Mutations in a minibinder against 2-dehydropantoate 2-reductase

The target is bacterial 2-dehydropantoate 2-reductase: MPRLAAVAARFERAGLQVECSDAIQRDIWFKLWGNMTMNPVSVLTGATCDRILDDPQVSAFCLAVMDEAKAIGARIGCPIAQSGEARCAVTRQLGVFKTSMLQDAEAGRGPLEIDALVASVREIGQHVGVPTPRIDALLGLVRLHAQTRGLY

The starting binder, and first reference, is: MSDLVYVLIEFKDEDDPDVAGIAYREGDYVYVYYDDGEFKRRIHKSEIKKVVISDPDDPLDPLLLLYDELRR

In silico complex, binder last:
């Protein structure tokens, strides 16, 4: 990867903080795995992340959604070593935190990014043969929620 | 030119969602494109917290390209 290192050096000289990756799609999936759960659940509940994760039934749903997305990632070359529980514990340490999707919903800033964060994961799961009953339910609920509010 | 790379761009404003695509830098701006060459976004370097880059000649999982298409 000598060419990539040379480009990175040019970006650094321009004042950008840069990292090289040999599989950038894995970085994208890892971020999606964390975001595709909390954002839509926060919109549905109106809750900050601490309250979502402290509710035993809502947090169990979040973990089940994350398990489905993790299983999909394994089928498309994007394995995740971290458990959903560990990721949620890190998110819980942020305390009272509103997701960006909840902030957009409260401000009336639509359309919400439901297709990008949730529908895309469901479609990839269908394509690779991973069952997604919790992602299906999440998508249906948050999409209809946004539709009735003019945010879809 | 020869500076074309795949990028994942994180913004200083944590409310701005990450941007991915094929990109190059010219001056103070990073120009980001979809895989088919369609222009996606121009980003001033002052907005950028961090850029992750990868070789654009590496094959991407075609299923992740669907994710990028849905964000059009």
């Amino acid at each position: 990867m000598p060419r990539l290192a040379a480009v990175a050096a040019r970006f650094e000289r321009a004042g950008l903080q840069v990292e090289c990756s040999d599989a950038i799609q894995r970085d994208i999936w890892f971020k999606l795995w964390g975001n595709m759960t909390m954002n839509p659940v926060s919109v549905l509940t109106g809750a900050t992340c601490d309250r979502i994760l402290d509710d035993p039934q809502v947090s169990a749903f979040c973990l089940a959604v994350m398990d489905e997305a993790k299983a999909i990632g394994a089928r498309i070359g994007c394995p995740i070593a971290q458990s959903g529980e560990a990721r949620c514990a890190v998110t819980r340490q942020l305390g009272v935190f509103k997701t960006s999707m909840l902030q957009d919903a409260e401000a009336g800033r639509g359309p919400l990014e439901i297709d990008a964060l949730v529908a895309s994961v469901r479609e990839i799961g269908q394509h690779v043969g991973v069952p997604t009953p919790r992602i299906d339910a999440l998508l249906g609920l948050v999409r209809l929620h946004a539709q009735t509010r003019g945010l879809y | 030119m020869s500076d074309l790379v795949y990028v994942l761009i994180e913004f200083k404003d944590e409310d701005d969602p990450d941007v991915a695509g094929i990109a190059y830098r010219e001056g103070d701006y990073v120009y980001v494109y979809y895989d088919d060459g369609e222009f996606k976004r121009r980003i001033h370097k002052s907005e950028i917290k961090k850029v992750v880059i990868s070789d654009p000649d590496d094959p991407l999982d075609p299923l992740l390209l669907l994710y990028d298409e849905l964000r059009r």

All structures and binding effects here are computed predictions, and experiments might show something different.

Compare the I53L variant with the reference: which binds the target more tightly? The reference is predicted to. Binder I53 lies on a strand whose backbone hydrogen-bonds to target E19 and S21, and it nestles among target L4, V7, A8, V18 and C20. The variant cannot be placed reliably on the target. Leucine is similarly hydrophobic but branches differently, which suggests that shape matters here.

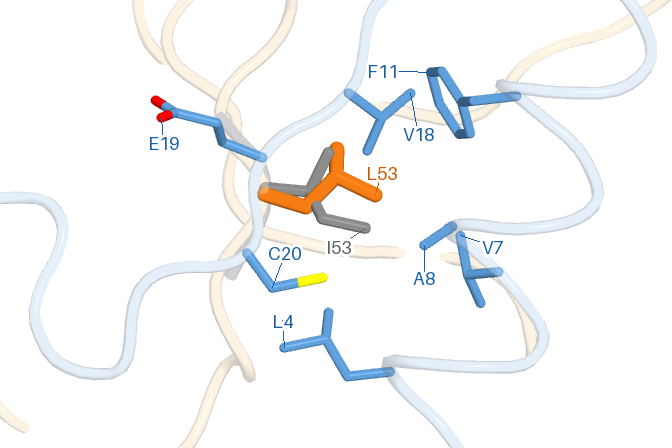
I53L, with the old side chain gray, the new one orange and target residues blue, including L4, V7, A8, V18 and C20. Only one of the repeated predictions is pictured each time, with dashes for its possible hydrogen bonds; only those that persist from model to model count as bonds in the text.

Briefly, what does D61Y do to binding? It is predicted to impair it. Binder D61 sits in a loop against target I76, and with tyrosine there the binding mode becomes uncertain. The ring may be too bulky for this spot.

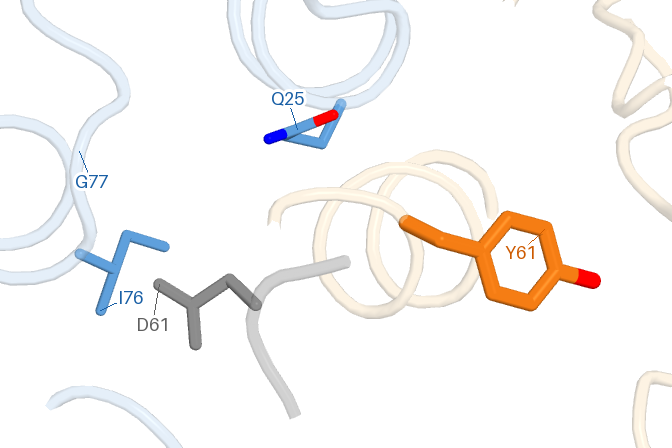
D61Y, overlaid on the reference pose, with target Q25, I76 and G77.

After K49T+I53Y, how well does this binder bind? Probably less well than before, according to the model, which finds no convincing complex. Binder K49 only grazes target Q17, whereas I53, on the same strand, fills a hydrophobic pocket. A large ring with a polar hydroxyl in that pocket is the likelier cause, though neither mutation is tested alone.

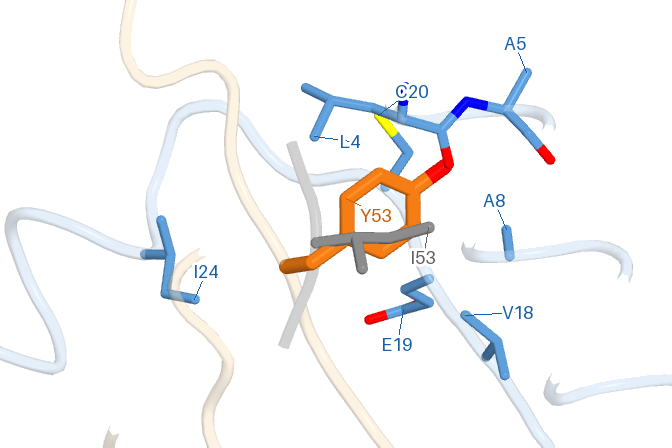
I53Y among target L4, A8, V18, C20 and I24.

Can I53F+R71E be regarded as beneficial for engaging the target? No, it is predicted to be detrimental, with no dependable placement. Phenylalanine may crowd the pocket that isoleucine fits. R71E also reverses the charge of a binder helix residue resting on target A116, so either mutation could be responsible.

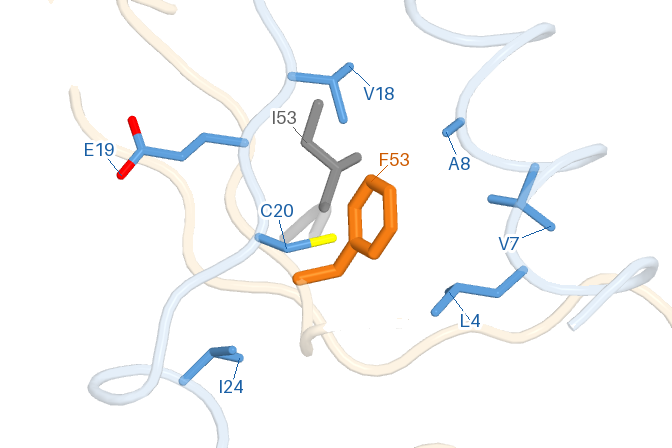
I53F among target L4, V7, A8, V18 and C20.

Is the S54H variant a stronger binder? No, it is modelled as weaker. Binder S54 follows I53 on the pairing strand and lies against target I24. The histidine's contacts are uncertain, but a site suited to serine may lack room for a ring.

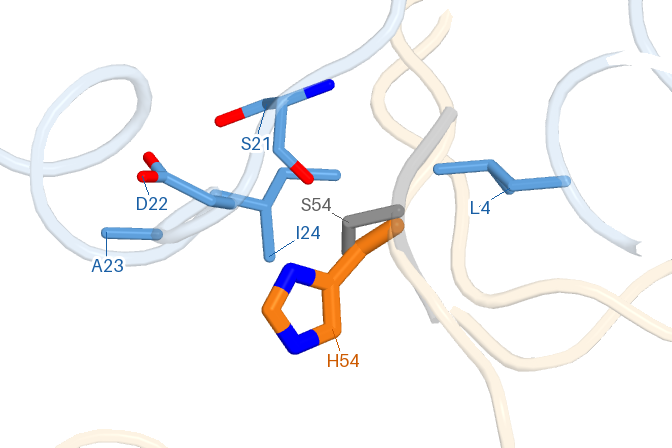
S54H beside target S21, D22, A23 and I24.

Which binds more tightly, the E10L+V51R variant or the reference? The reference does in the predictions, which leave the variant's position unsettled. Binder E10, on the first strand, forms a salt bridge with target K31 that leucine cannot make. Binder V51 pairs through its backbone with target Q17 and E19, and arginine may support that strand less well than a beta-branched residue. The two effects cannot be separated.

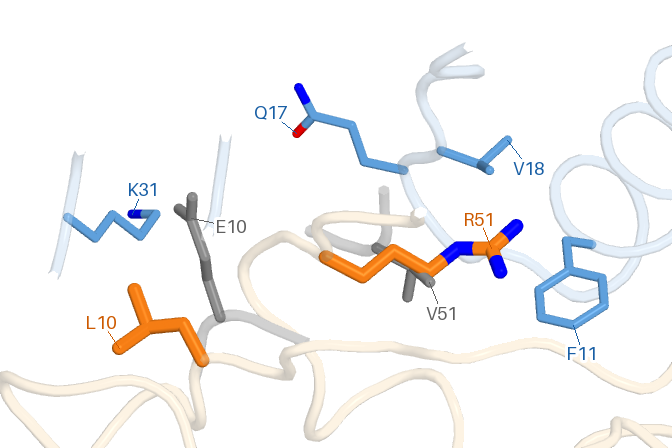
E10L+V51R, overlaid on the reference pose, with target F11, Q17, V18 and K31.

In short, how does D3I affect binding? It impairs predicted binding. Binder D3, in a loop, touches target V7 and forms a salt bridge with target R10. No trustworthy complex emerges with isoleucine, so losing the charge plausibly costs more than added hydrophobicity returns.

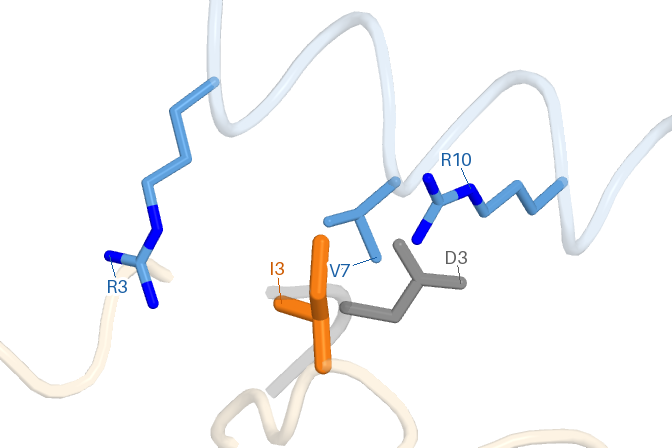
D3I near target R3, V7 and R10.

After V5Y+L60P, how well does the binder hold the target? It is expected to bind less well, and its orientation is unclear. Binder V5, on the first strand, meets target V7, while binder L60, in a loop, just brushes target I24 and Q25. Tyrosine might crowd the target helix, or proline might distort the loop.

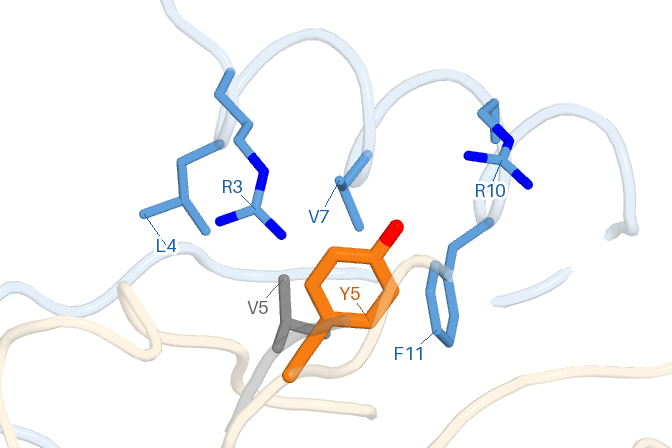
V5Y alongside target R3, L4, V7, R10 and F11.

Can K50N+S54L be considered helpful for binding? No, it is computed to be harmful, leaving no well-defined complex. Binder K50 lies along target Q17 and E19 and forms a salt bridge with E19, which neutral asparagine gives up. Leucine, like histidine earlier, enlarges binder position 54 beside target I24. Either change to the pairing strand could contribute.

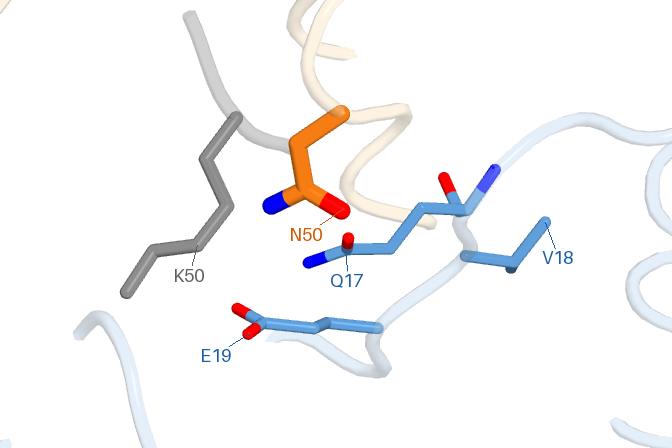
K50N opposite target Q17, V18 and E19.

Is the K49L variant a stronger binder? No, it is predicted to bind about as well, so the starting design remains the reference. Lysine and leucine alike only skim target Q17 from this strand position, so there is apparently little to gain or lose.

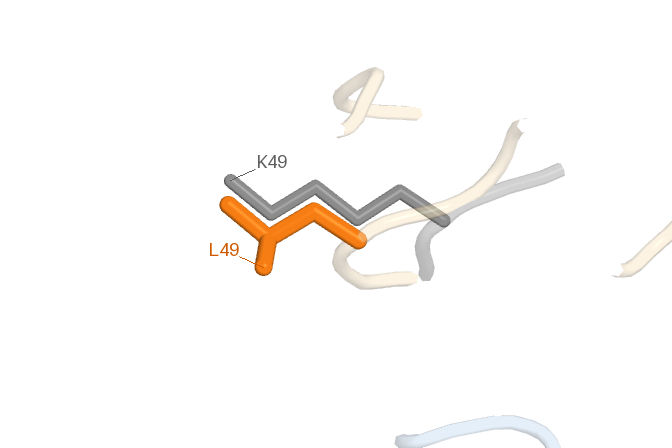
K49L, with no target residue near enough to be drawn.

Compare the Y67M variant with the reference: which binds more tightly? Neither; they look equivalent in the model, and the mutation is not kept. From the binder helix, Y67 reaches target I28, L32, A116 and S120. Methionine retains only I28, but binder L66 now meets target I124, which may offset the loss.

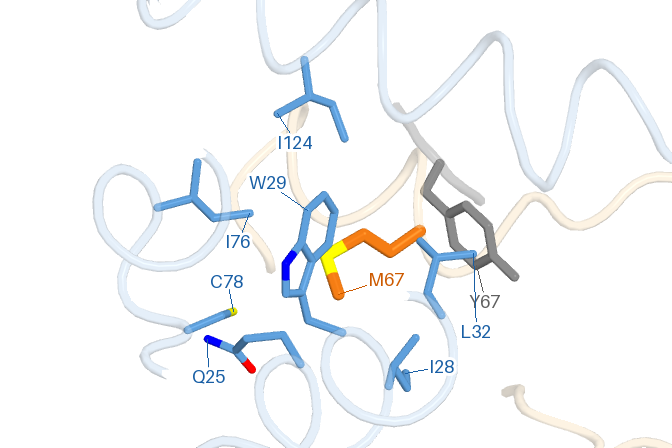
Y67M with target I28, W29, L32 and I124.

Briefly, what does S54Y+Y67F do to binding? It is predicted to impair it, and no reliable arrangement is found. Y67F removes only a hydroxyl at a helix position that tolerates methionine. Suspicion falls more on S54Y, another large replacement for the serine beside target I24, though this pair cannot prove it.

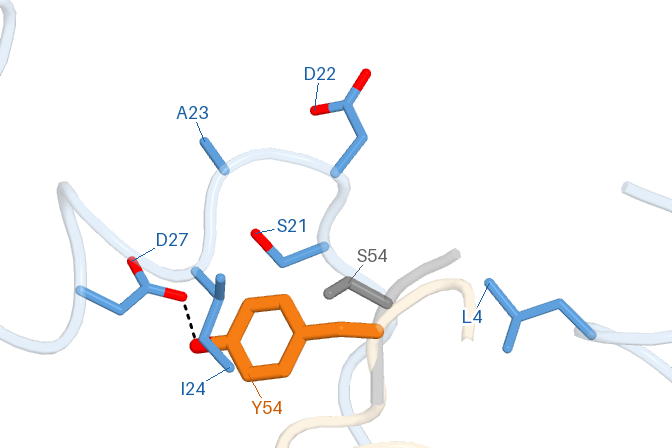
S54Y beside target S21, D22, I24 and D27.

After A20I+D61N, how well does this binder bind? Probably better than before, by prediction, and this variant becomes the reference. Binder A20, on the second strand, scarcely reaches target I28, whereas the longer isoleucine settles against it. At binder loop position 61, asparagine keeps roughly the size of aspartate, drops the charge and touches target I76 more lightly. Filling a hydrophobic gap is a plausible explanation, but the gain belongs to the pair.

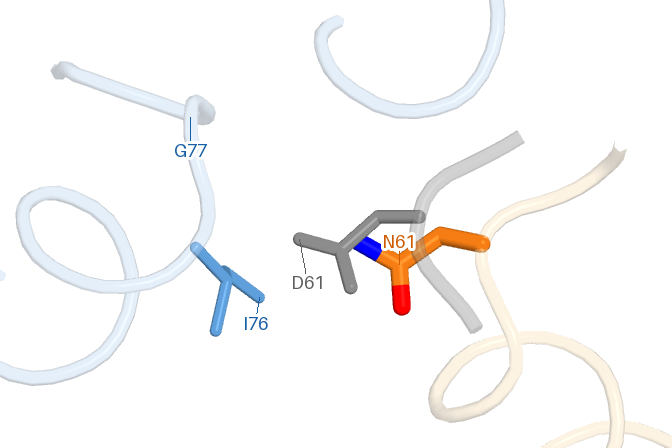
D61N next to target I76 and G77.

Can E14M be regarded as beneficial for engaging the target? No, it is modelled as inconsequential and is not carried forward. Binder E14, in a loop, makes only glancing contact with target F97, while methionine rests against it. Methionine generally suits aromatic neighbours, so the contacts do not explain the lack of benefit.

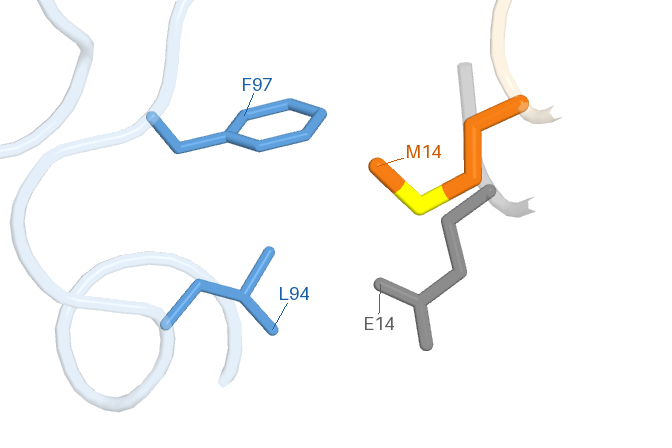
E14M near target L94 and F97.

Is the L8V variant a stronger binder? No, it is predicted to be far weaker, with no credible bound position. In the reference, binder L8 extends from the first strand to I24, D27 and K31 along a target helix. Valine is also hydrophobic but probably too short to span the gap.

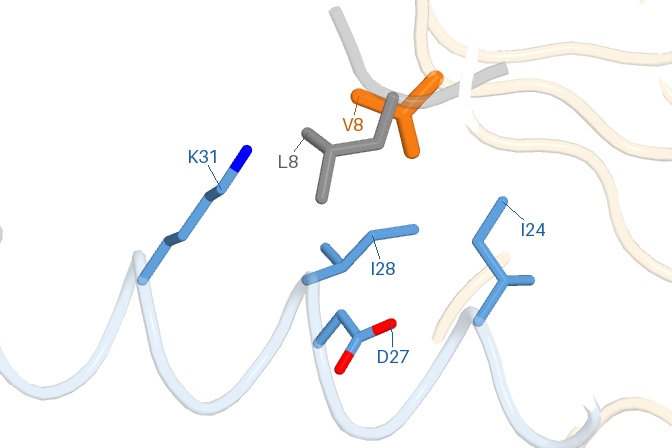
L8V facing target I24, D27, I28 and K31.

Which binds more tightly, the D15S variant or the reference? The variant does, by a large predicted margin, and it becomes the new reference. Binder D15, in a loop, touches and hydrogen-bonds to target Q103, whereas serine lies against target F97. Elsewhere, binder L70 gains contact with target A116, and binder L8 loses contact with target K31. A small, uncharged residue may let the loop settle beside the aromatic ring, outweighing the lost hydrogen bond.

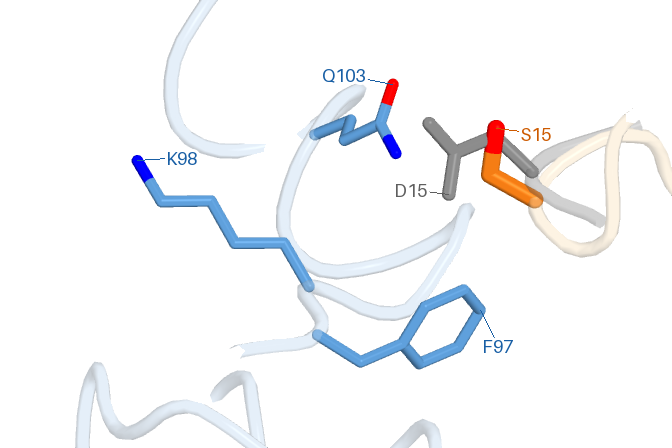
D15S with target F97, K98 and Q103.

In short, how does R25L affect binding? It has no clear predicted effect, and the reference stands. Binder R25, on the second strand, lies against target F11 and A14, and leucine keeps only F11. Binder V51 gains contact with target F11, while binder L4 loses its backbone hydrogen bond to target R3. These changes may roughly cancel.

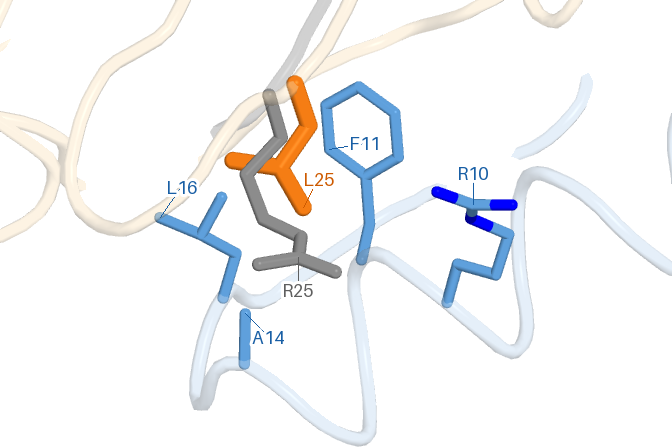
R25L near target R10, F11, A14 and L16.

The best design carries D15S+A20I+D61N and is predicted to bind far better than the start: MSDLVYVLIEFKDESDPDVIGIAYREGDYVYVYYDDGEFKRRIHKSEIKKVVISDPDDPLNPLLLLYDELRR

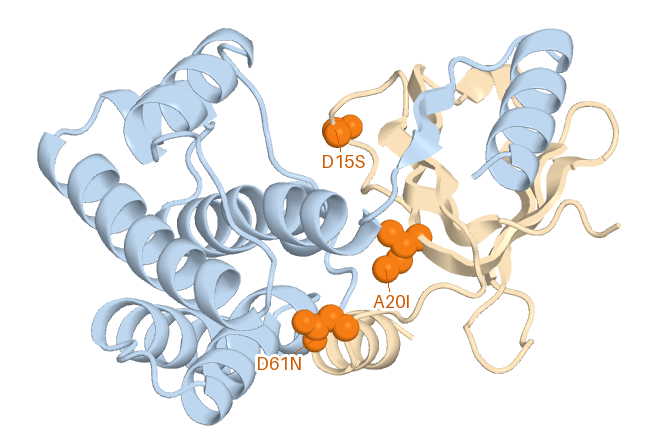
The final complex, with the target pale blue, the binder pale orange and the side chains that differ from the start as orange spheres.

The predictions favor a binder whose strand pairs with target Q17, E19 and S21 through the backbones of V51 and I53. They prefer isoleucine in the hydrophobic pocket at binder position 53 and a small serine at 54. Against the target helix bearing I24 and I28, they favor hydrophobic side chains with enough reach: leucine at binder position 8, and isoleucine at 20, tested only together with asparagine at 61. Near target F97, serine suits binder position 15 much better than aspartate.

The modelled interface also keeps salt bridges from binder D3, E10 and K50 to target R10, K31 and E19, respectively, although only D3 is mutated alone. Binder positions 14, 25, 49 and 67 each accept a hydrophobic replacement without clear gain. The predictions argue against shortening binder L8, reshaping I53, enlarging S54, placing tyrosine at 61, or removing the charges that pair with the target.